Substitutions in a nanobody against a DUF2170 family protein

The site on this target, a DUF2170 family protein from Pseudomonadota, mixes oily side chains with charged and polar groups across helices, strands and loops. A binder must cover the former without stranding the latter away from water. Every structure and verdict here comes from prediction, with no affinity measured.

Target sequence: MENEAMSQQWTTKALYDAINATEEFPHREHLTLTLEHGTDPSISLELASYGDLHVHLAASGEQVFVSTVLCHADQVDDRAGFNDACLRLNPHNPLSNIGITTVGDEDVYTIFGELSSRSPLSNIIEEILVLAHNTIRAAHELKSFIH

Starting nanobody: QVQLVESGGGLVQAGGSLRLSCAASGNIDIIIARGWYRQTPGSQRELVATINELELPSAGNTNYVDSVKGRFTISGDNAKNTVYLQMSSLKPEDTAVYYCNLIEFSELPPKNYDYWGQGTQVTVSS

Predicted complex (target, then binder):
């Protein structure tokens, strides 16, 4: 039972500090971590061991969000076929899945995951790494759709 | 299971050119990245150039250490599982053992594997 110091909700700043200090992140020497300050702070991770993949992490109230961009909608000619393929792939993705979100006036396909903001750091690290793996697999499996 | 074999090293005069090749063999699942590193005695291995095989907006493309930009070019031939380093305008400071690197993603279990060649010597005489 670990109902102690870490039962509180993560903030983005606290999460940044914890990830920056931990030795539990594999290939830590290949991780670049940047805290984006402001009213809605976020963390940008660059995972050099995953082809310099950029992953975004933020805590907001009850949840921690992890995401990365798979592709932009204008890179896909056959949106209906691509959407079907994404939906069929999703049941095989652990912990994070493909969705569409809007950035500015443009749709982007993202891989995203959500955890309780009371999750232990080890679970958040696992979420980040599994999301990276899902992104690599999705890029490989869906490459024929993406230009 | 993946083996990398470098070739193309040797002795060259300053200002000259060399082309290094690195052929990969074995069962390769998903290639994340390939690259060239170099090392001189008493120093740590230094990145020279990498090429990202993932074509994602969230991932990088090619990277070069500043000291070789404009002089070295990394390229790949996926049909031959080979990565090249074209080196031109070589300087004595480029003298080192050059190592090929390949990063593979394997699905089961999901994990990245780093593979390294045995290295090829490049010597640039003044």
């Amino acid at each position: 039972m670990e109902n102690e110091a870490m039962s509180q909700q993560w903030t983005t700043k606290a999460l940044y500090d914890a990830i920056n200090a931990t030795e539990e992140f594999p290939h830590r020497e290949h991780l670049t971590l940047t805290l984006e300050h402001g009213t809605d702070p976020s963390i940008s991770l660059e995972l050099a061991s995953y082809g310099d993949l950029h992953v975004h992490l933020a805590a907001s109230g009850e949840q921690v969000f992890v995401s990365t961009v798979l592709c932009h909608a204008d890179q896909v000619d056959d949106r209906a076929g691509f959407n079907d393929a994404c939906l069929r792939l999703n049941p095989h993705n652990p912990l994070s899945n493909i969705g569409i979100t809007t950035v500015g006036d443009e749709d982007v396909y993202t891989i995203f995951g959500e955890l309780s903001s009371r999750s232990p750091l080890s679970n958040i690290i696992e979420e980040i790494l599994v999301l990276a793996h899902n992104t690599i697999r999705a890029a490989h499996e869906l490459k024929s759709f993406i230009h | 299971q993946v083996q990398l074999v470098e070739s193309g090293g040797g002795l060259v005069q300053a200002g000259g050119s060399l082309r290094l090749s690195c052929a990969a063999s074995g069962n390769i699942d998903i290639i994340i990245a390939r690259g060239w590193y170099r090392q001189t005695p008493g120093s740590q291995r230094e990145l020279v150039a990498t090429i990202n095989e993932l074509e994602l907006p969230s991932a990088g493309n090619t990277n070069y250490v500043d000291s070789v930009k404009g002089r070295f070019t990394i390229s790949g031939d996926n049909a031959k599982n080979t990565v090249y380093l074209q080196m031109s305008s070589l300087k004595p400071e480029d003298t080192a053992v050059y190592y090929c690197n390949l990063i593979e993603f394997s699905e089961l279990p999901p994990k990245n594997y780093d593979y390294w060649g045995q290295g090829t010597q490049v010597t640039v005489s003044s």

Numbering runs sequentially along each chain rather than by an antibody scheme. Substitutions are always in the binder, and each mutant is compared with the parent sequence, the best design up to that point.

1. Is Pro110→Asn predicted to disrupt association with the target? The starting design has no reliable pose, so this CDR3 proline has no assignable contacts. The prediction is no: association is promoted, and the mutant becomes the parent. Asn110 rests on target Pro26 and hydrogen-bonds through its backbone to target Tyr50. Removing the proline ring may help by freeing the backbone.

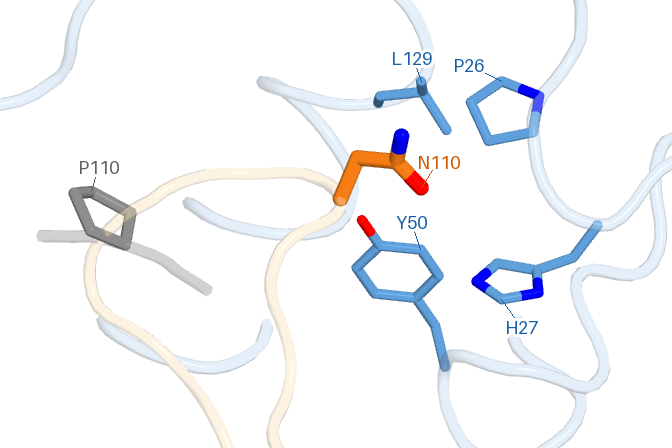
Pro110→Asn near target Pro26, His27 and Tyr50, with the earlier binder overlaid on the new pose, the old side chain gray, the new one orange and target residues blue. Dashes in these pictures mark polar contacts in a single prediction; a bond that most other predictions lack is treated as absent in the text.

2. Should I expect Leu56→Ile, at a CDR2 residue lying against target Leu70, Thr135 and Ala139, to boost binding? Yes, a boost is predicted, and the substitution stays. Ile56 keeps Thr135 and Ala139 and exchanges Leu70 for target Ile136. Branching closer to the backbone may fit this helix face better.

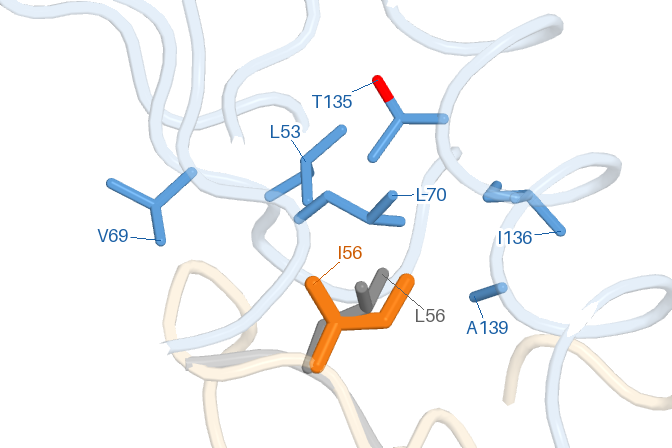
Leu56→Ile among target Leu70, Thr135, Ile136 and Ala139.

3. How does Pro57→Tyr, which replaces a CDR2 contact with target Val69, Cys71 and His72, stack up against the parent sequence? It falls behind in predicted binding. The pose shifts, and Tyr57 lies on target Gly51 and Leu53, hydrogen-bonding to the Tyr50 backbone. Binder Ser58 loses its backbone pairing with target His54. The ring is probably too large for the proline's place.

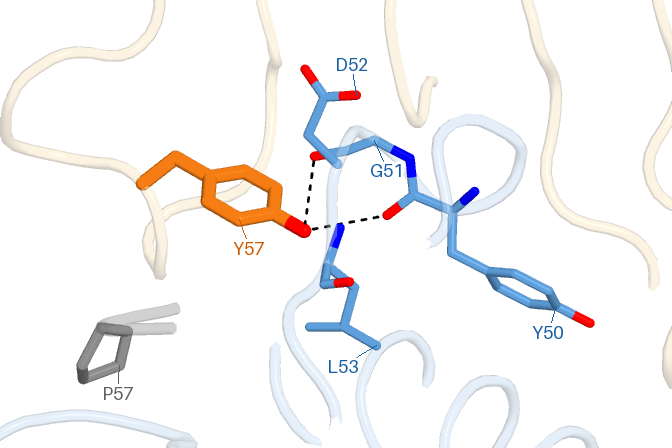
Pro57→Tyr near target Tyr50, Gly51 and Leu53, with the earlier binder overlaid.

4. A basic question: what does Asn52→His do to affinity, given that this CDR2 asparagine hydrogen-bonds to target Asp52 and the Gly51 backbone? Predicted affinity is essentially left alone, and Asn52 stays. Histidine preserves both bonds, so it seems an adequate polar stand-in, although binder Gly60 loses a backbone bond to Gly51.

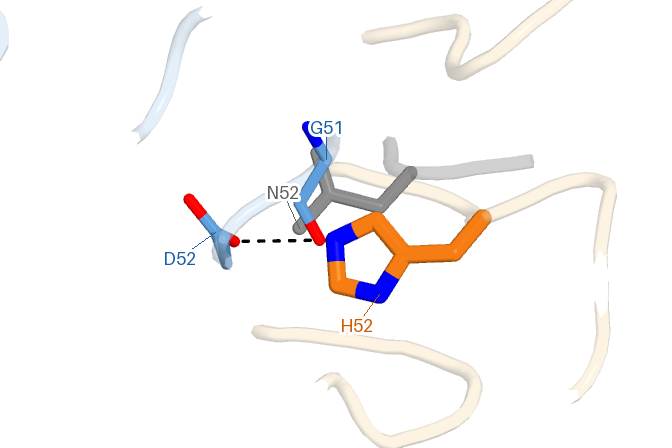
Asn52→His beside target Gly51 and Asp52.

5. Does Asn112→Val, where CDR3 only grazes target Ser49 and Tyr50, disrupt association? No, modelled association improves, and valine is carried forward. It settles against Tyr50, whose ring plausibly prefers a hydrocarbon neighbor to an amide. Elsewhere, binder Glu53 gains a backbone bond to target Lys143 and binder Glu107 reaches target Arg137, while a few other contacts lapse.

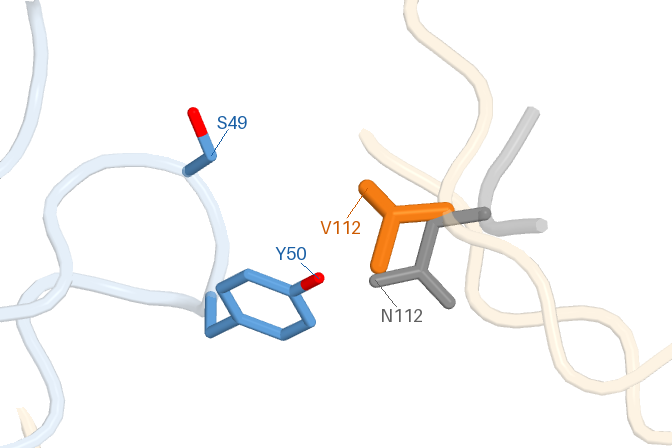
Asn112→Val beside target Ser49 and Tyr50.

6. Should I expect a boost from Ile32→Val + Glu55→Pro, when Ile32 in CDR1 leans on target Ile136 and Glu55 in CDR2 brushes target Lys143? No, a steep decline is predicted. Val32 touches Ile136 and target Tyr50, and Pro55 meets Lys143, but binder Glu53, Ser58 and Gly60 all lose backbone hydrogen bonds. CDR2 may be displaced, though neither substitution can be singled out.

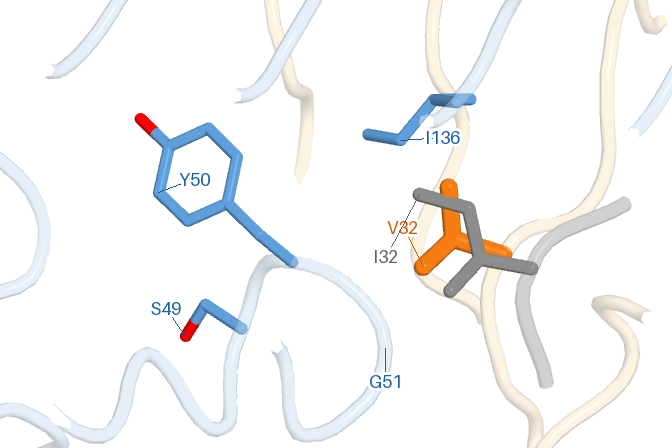
Ile32→Val near target Tyr50 and Ile136.

7. How does Asn52→Thr + Leu54→Met compare with the parent sequence, in which these CDR2 residues respectively bond to the target's Gly51 backbone and press on its Ile136? Its computed binding is far behind. The pose moves, Thr52 touches target Tyr50 without the Gly51 bond, and Met54 spans target Ile136 and His140. Threonine may be too short to make the bond that asparagine and histidine both manage, but methionine could also be responsible.

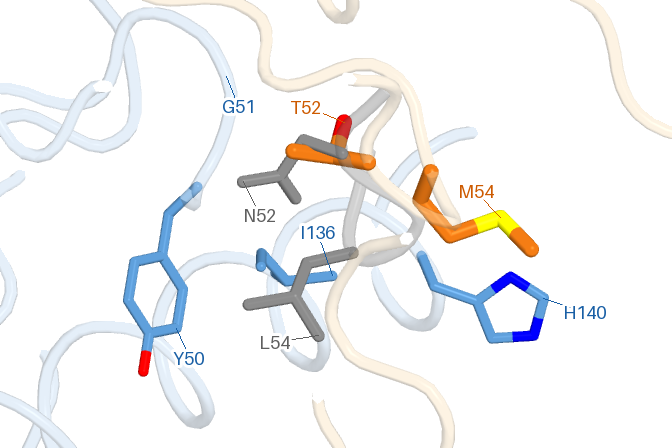
Asn52→Thr + Leu54→Met near target Tyr50, Gly51, Ile136 and His140, with the earlier binder overlaid.

8. What does Leu54→Glu + Ser58→Gly do to affinity? Leu54 covers target Ile136, while Ser58 in CDR2 hydrogen-bonds to target Thr68 and the backbones of His54 and Val69. The pair reduces predicted affinity. In a shifted pose, Glu54 leaves Ile136, bonds to target His140 and forms a salt bridge with target Lys143, while Gly58 holds no lasting contact. The new charge pair apparently cannot repay the lost packing and serine bonds.

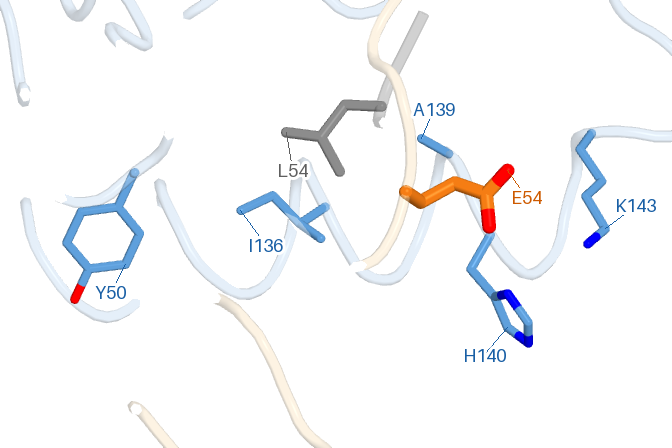
Leu54→Glu near target Ile136, His140 and Lys143.

9. Does Ile56→Leu + Ser58→Asp disrupt association, with Ile56 sitting on target Leu70 and Ala139 and Ser58 bonded to target His54, Thr68 and Val69? Yes, the model predicts disruption. Leu56 moves to target Leu53 and Thr135, and Asp58 merely rests against His54. A carboxylate cannot donate a hydrogen bond as a hydroxyl does, which may explain part of the loss, but the mutant also reverses an earlier gain at position 56.

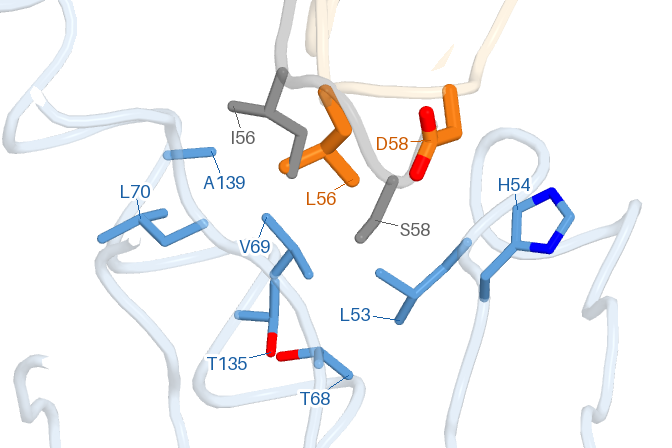
Ile56→Leu + Ser58→Asp among target Leu53, His54, Thr68, Val69 and Leu70.

10. Should I expect Ile103→Leu + Lys111→Glu to boost binding, when in CDR3 Ile103 skims target Ser49 and Lys111 has no stable partner? Yes, a boost is expected, and both pass into the parent sequence. Leu103 lightly touches target Ala48, Ser49 and Gly51, Glu111 remains unpartnered, and binder Leu54 gains target Ala139. These small contact changes do not explain the improvement.

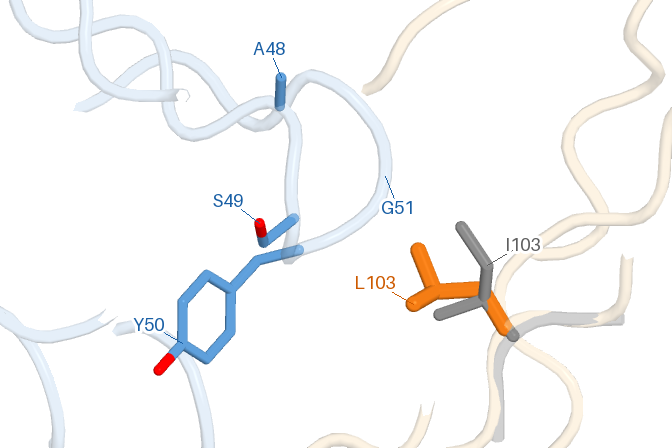
Ile103→Leu near target Ala48, Ser49 and Gly51.

11. How does Ile32→Val + Glu55→Pro stack up against this parent, where Ile32 still meets target Ile136 and Glu55 has no regular contact? It lands far behind in predicted binding. Val32 retains Ile136, and Pro55 only skirts target Leu70, Ala139 and Lys143. Binder Glu53 again loses its bond to Lys143, and binder Ile56 and Pro57 lose target Leu70 and Val69, respectively, suggesting that CDR2 is reseated.

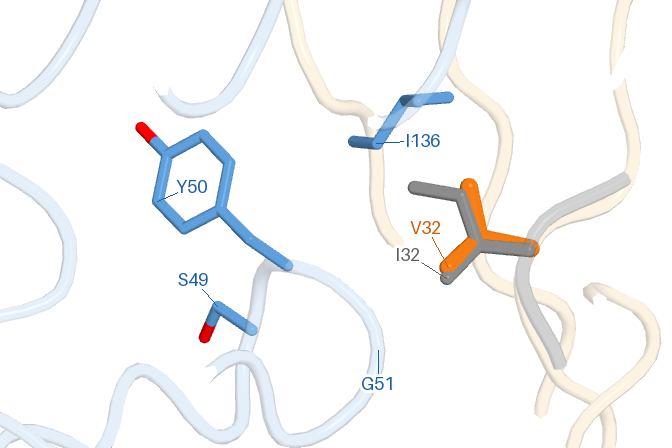
Ile32→Val with target Ser49, Tyr50, Gly51 and Ile136.

12. What happens to affinity with Ala33→Gln + Pro57→Ala, given that Ala33 in CDR1 makes no persistent contact and Pro57 lies on target Val69, Cys71 and His72? Computed affinity rises, and both substitutions are kept. Gln33 reaches target Gly51 and hydrogen-bonds to target Asp52. Ala57 retains Val69 and Cys71 and pairs its backbone with target Leu70, plausibly using the amide hydrogen that proline lacks. Either substitution, or both, could supply the gain.

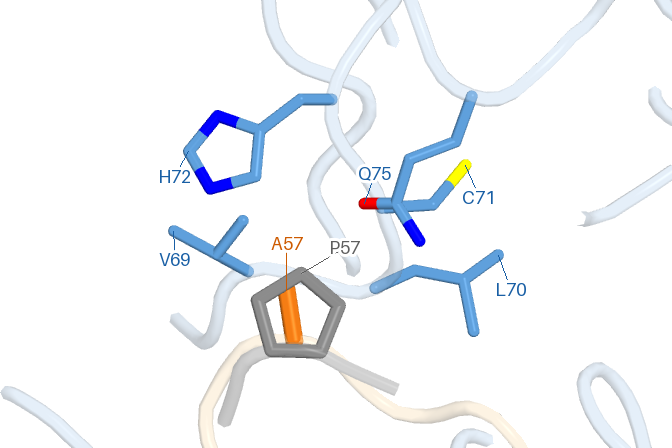
Pro57→Ala beside target Val69, Leu70, Cys71 and His72.

13. Does Phe105→Tyr, at a CDR3 ring lying on target His133 and Ile136, disrupt association? No, predicted association is about the same, and the parent keeps Phe105. Tyrosine makes the same contacts, while binder Asn110 loses a hydrogen bond to target Arg137. The ring seems to do the work, with no evident use for the hydroxyl.

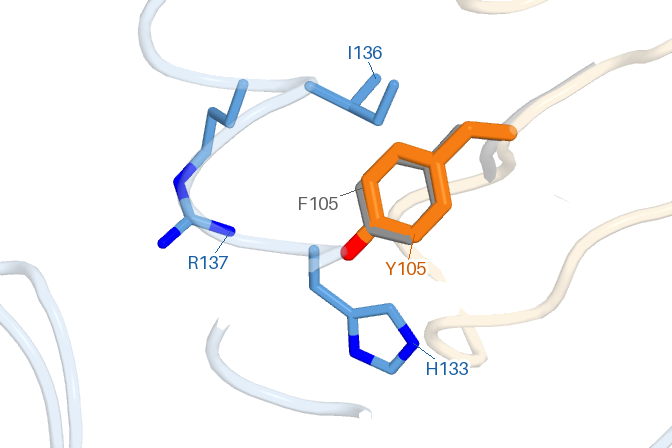
Phe105→Tyr against target His133, Ile136 and Arg137.

14. Should I expect a boost from Thr50→Gly, at a CDR2 residue only just in reach of target Asp52? No, the predictions point to a decline. Gly50 has no dependable contact, and binder Leu54, Ile56 and Ala57 lose target His140, Thr135 and Cys71, respectively, despite some new packing elsewhere. Threonine may brace the loop in a way that flexible glycine cannot.

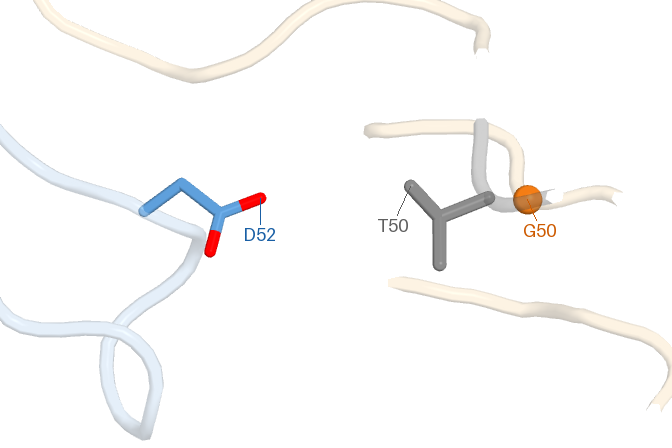
Thr50→Gly near target Asp52.

15. How does Ser58→Phe + Leu103→Ile compare with the parent sequence, where Ser58 bonds to target His54, Thr68 and Val69 and Leu103 touches target Ser49? It is far behind in modelled binding. Ile103 keeps Ser49, but Phe58 makes no sustained contact, and binder Asn52 loses its bond to target Gly51. A bulky ring probably cannot enter the serine's niche, though position 103 may contribute too.

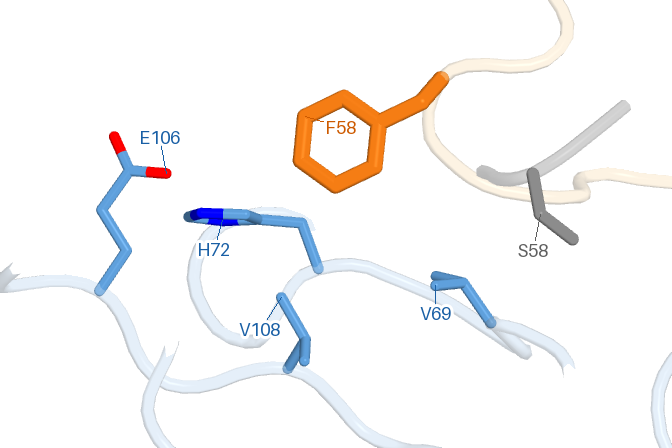
Ser58→Phe near target Val69 and His72, with the earlier binder overlaid.

16. What does Glu55→Pro + Glu104→Asp do to affinity, when Glu55 rests on target Ile146 and Glu104 in CDR3 has no settled partner? Predicted affinity barely moves, so the parent sequence stands. Pro55 touches Ile146 and target Lys143, Asp104 stays unengaged, and CDR3 trades contacts with target Arg137 for backbone bonds to target His133. Tolerance of proline here casts suspicion on Ile32→Val in mutants 6 and 11, although the parent has since changed.

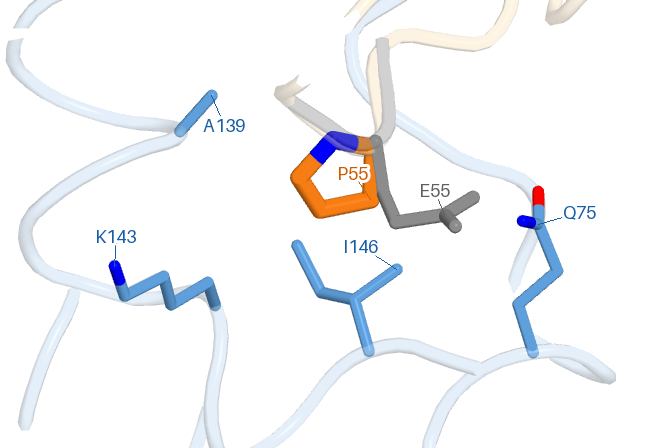
Glu55→Pro near target Lys143 and Ile146.

The best design is mutant 12, combining Ala33→Gln + Leu56→Ile + Pro57→Ala + Ile103→Leu + Pro110→Asn + Lys111→Glu + Asn112→Val. Its predicted binding is far better than that of the start, and its interface is modelled with confidence.

Final sequence: QVQLVESGGGLVQAGGSLRLSCAASGNIDIIIQRGWYRQTPGSQRELVATINELEIASAGNTNYVDSVKGRFTISGDNAKNTVYLQMSSLKPEDTAVYYCNLLEFSELPNEVYDYWGQGTQVTVSS

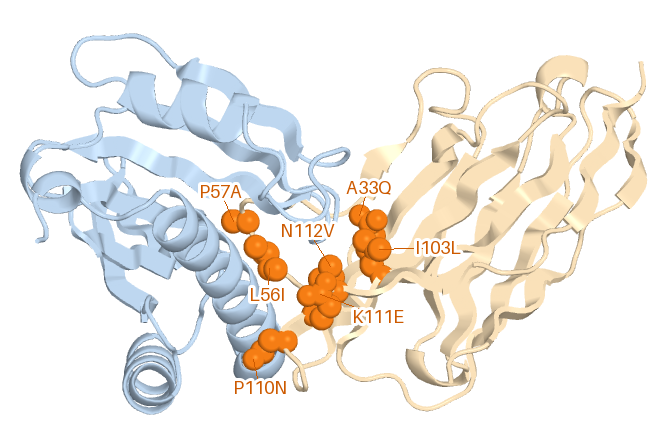
The final complex, with the target pale blue, the binder pale orange and side chains that differ from the start as orange spheres.

What does this target want from a binder? The predictions favor small CDR2 residues against its strands: Ala57 pairing with target Leu70, and Ser58 hydrogen-bonding to target His54, Thr68 and Val69. They favor hydrophobic cover for the target helix from His133 to His140, supplied by binder Ile30, Ile32, Leu54, Ile56 and an aromatic ring at 105. Binder Gln33 and Asn52 or His52 provide polar partners for target Asp52 and Gly51. In CDR3, Val112 covers target Tyr50, Glu107 and Asn110 engage target Arg137, and Glu111 bonds to target His27.

The predictions disfavor tyrosine at binder position 57 and glycine at 50, and prefer asparagine to proline at 110. Every mutant that replaces Ser58 or Leu54, or shortens Ile32, also fares worse, though each carries a second substitution that may share the blame.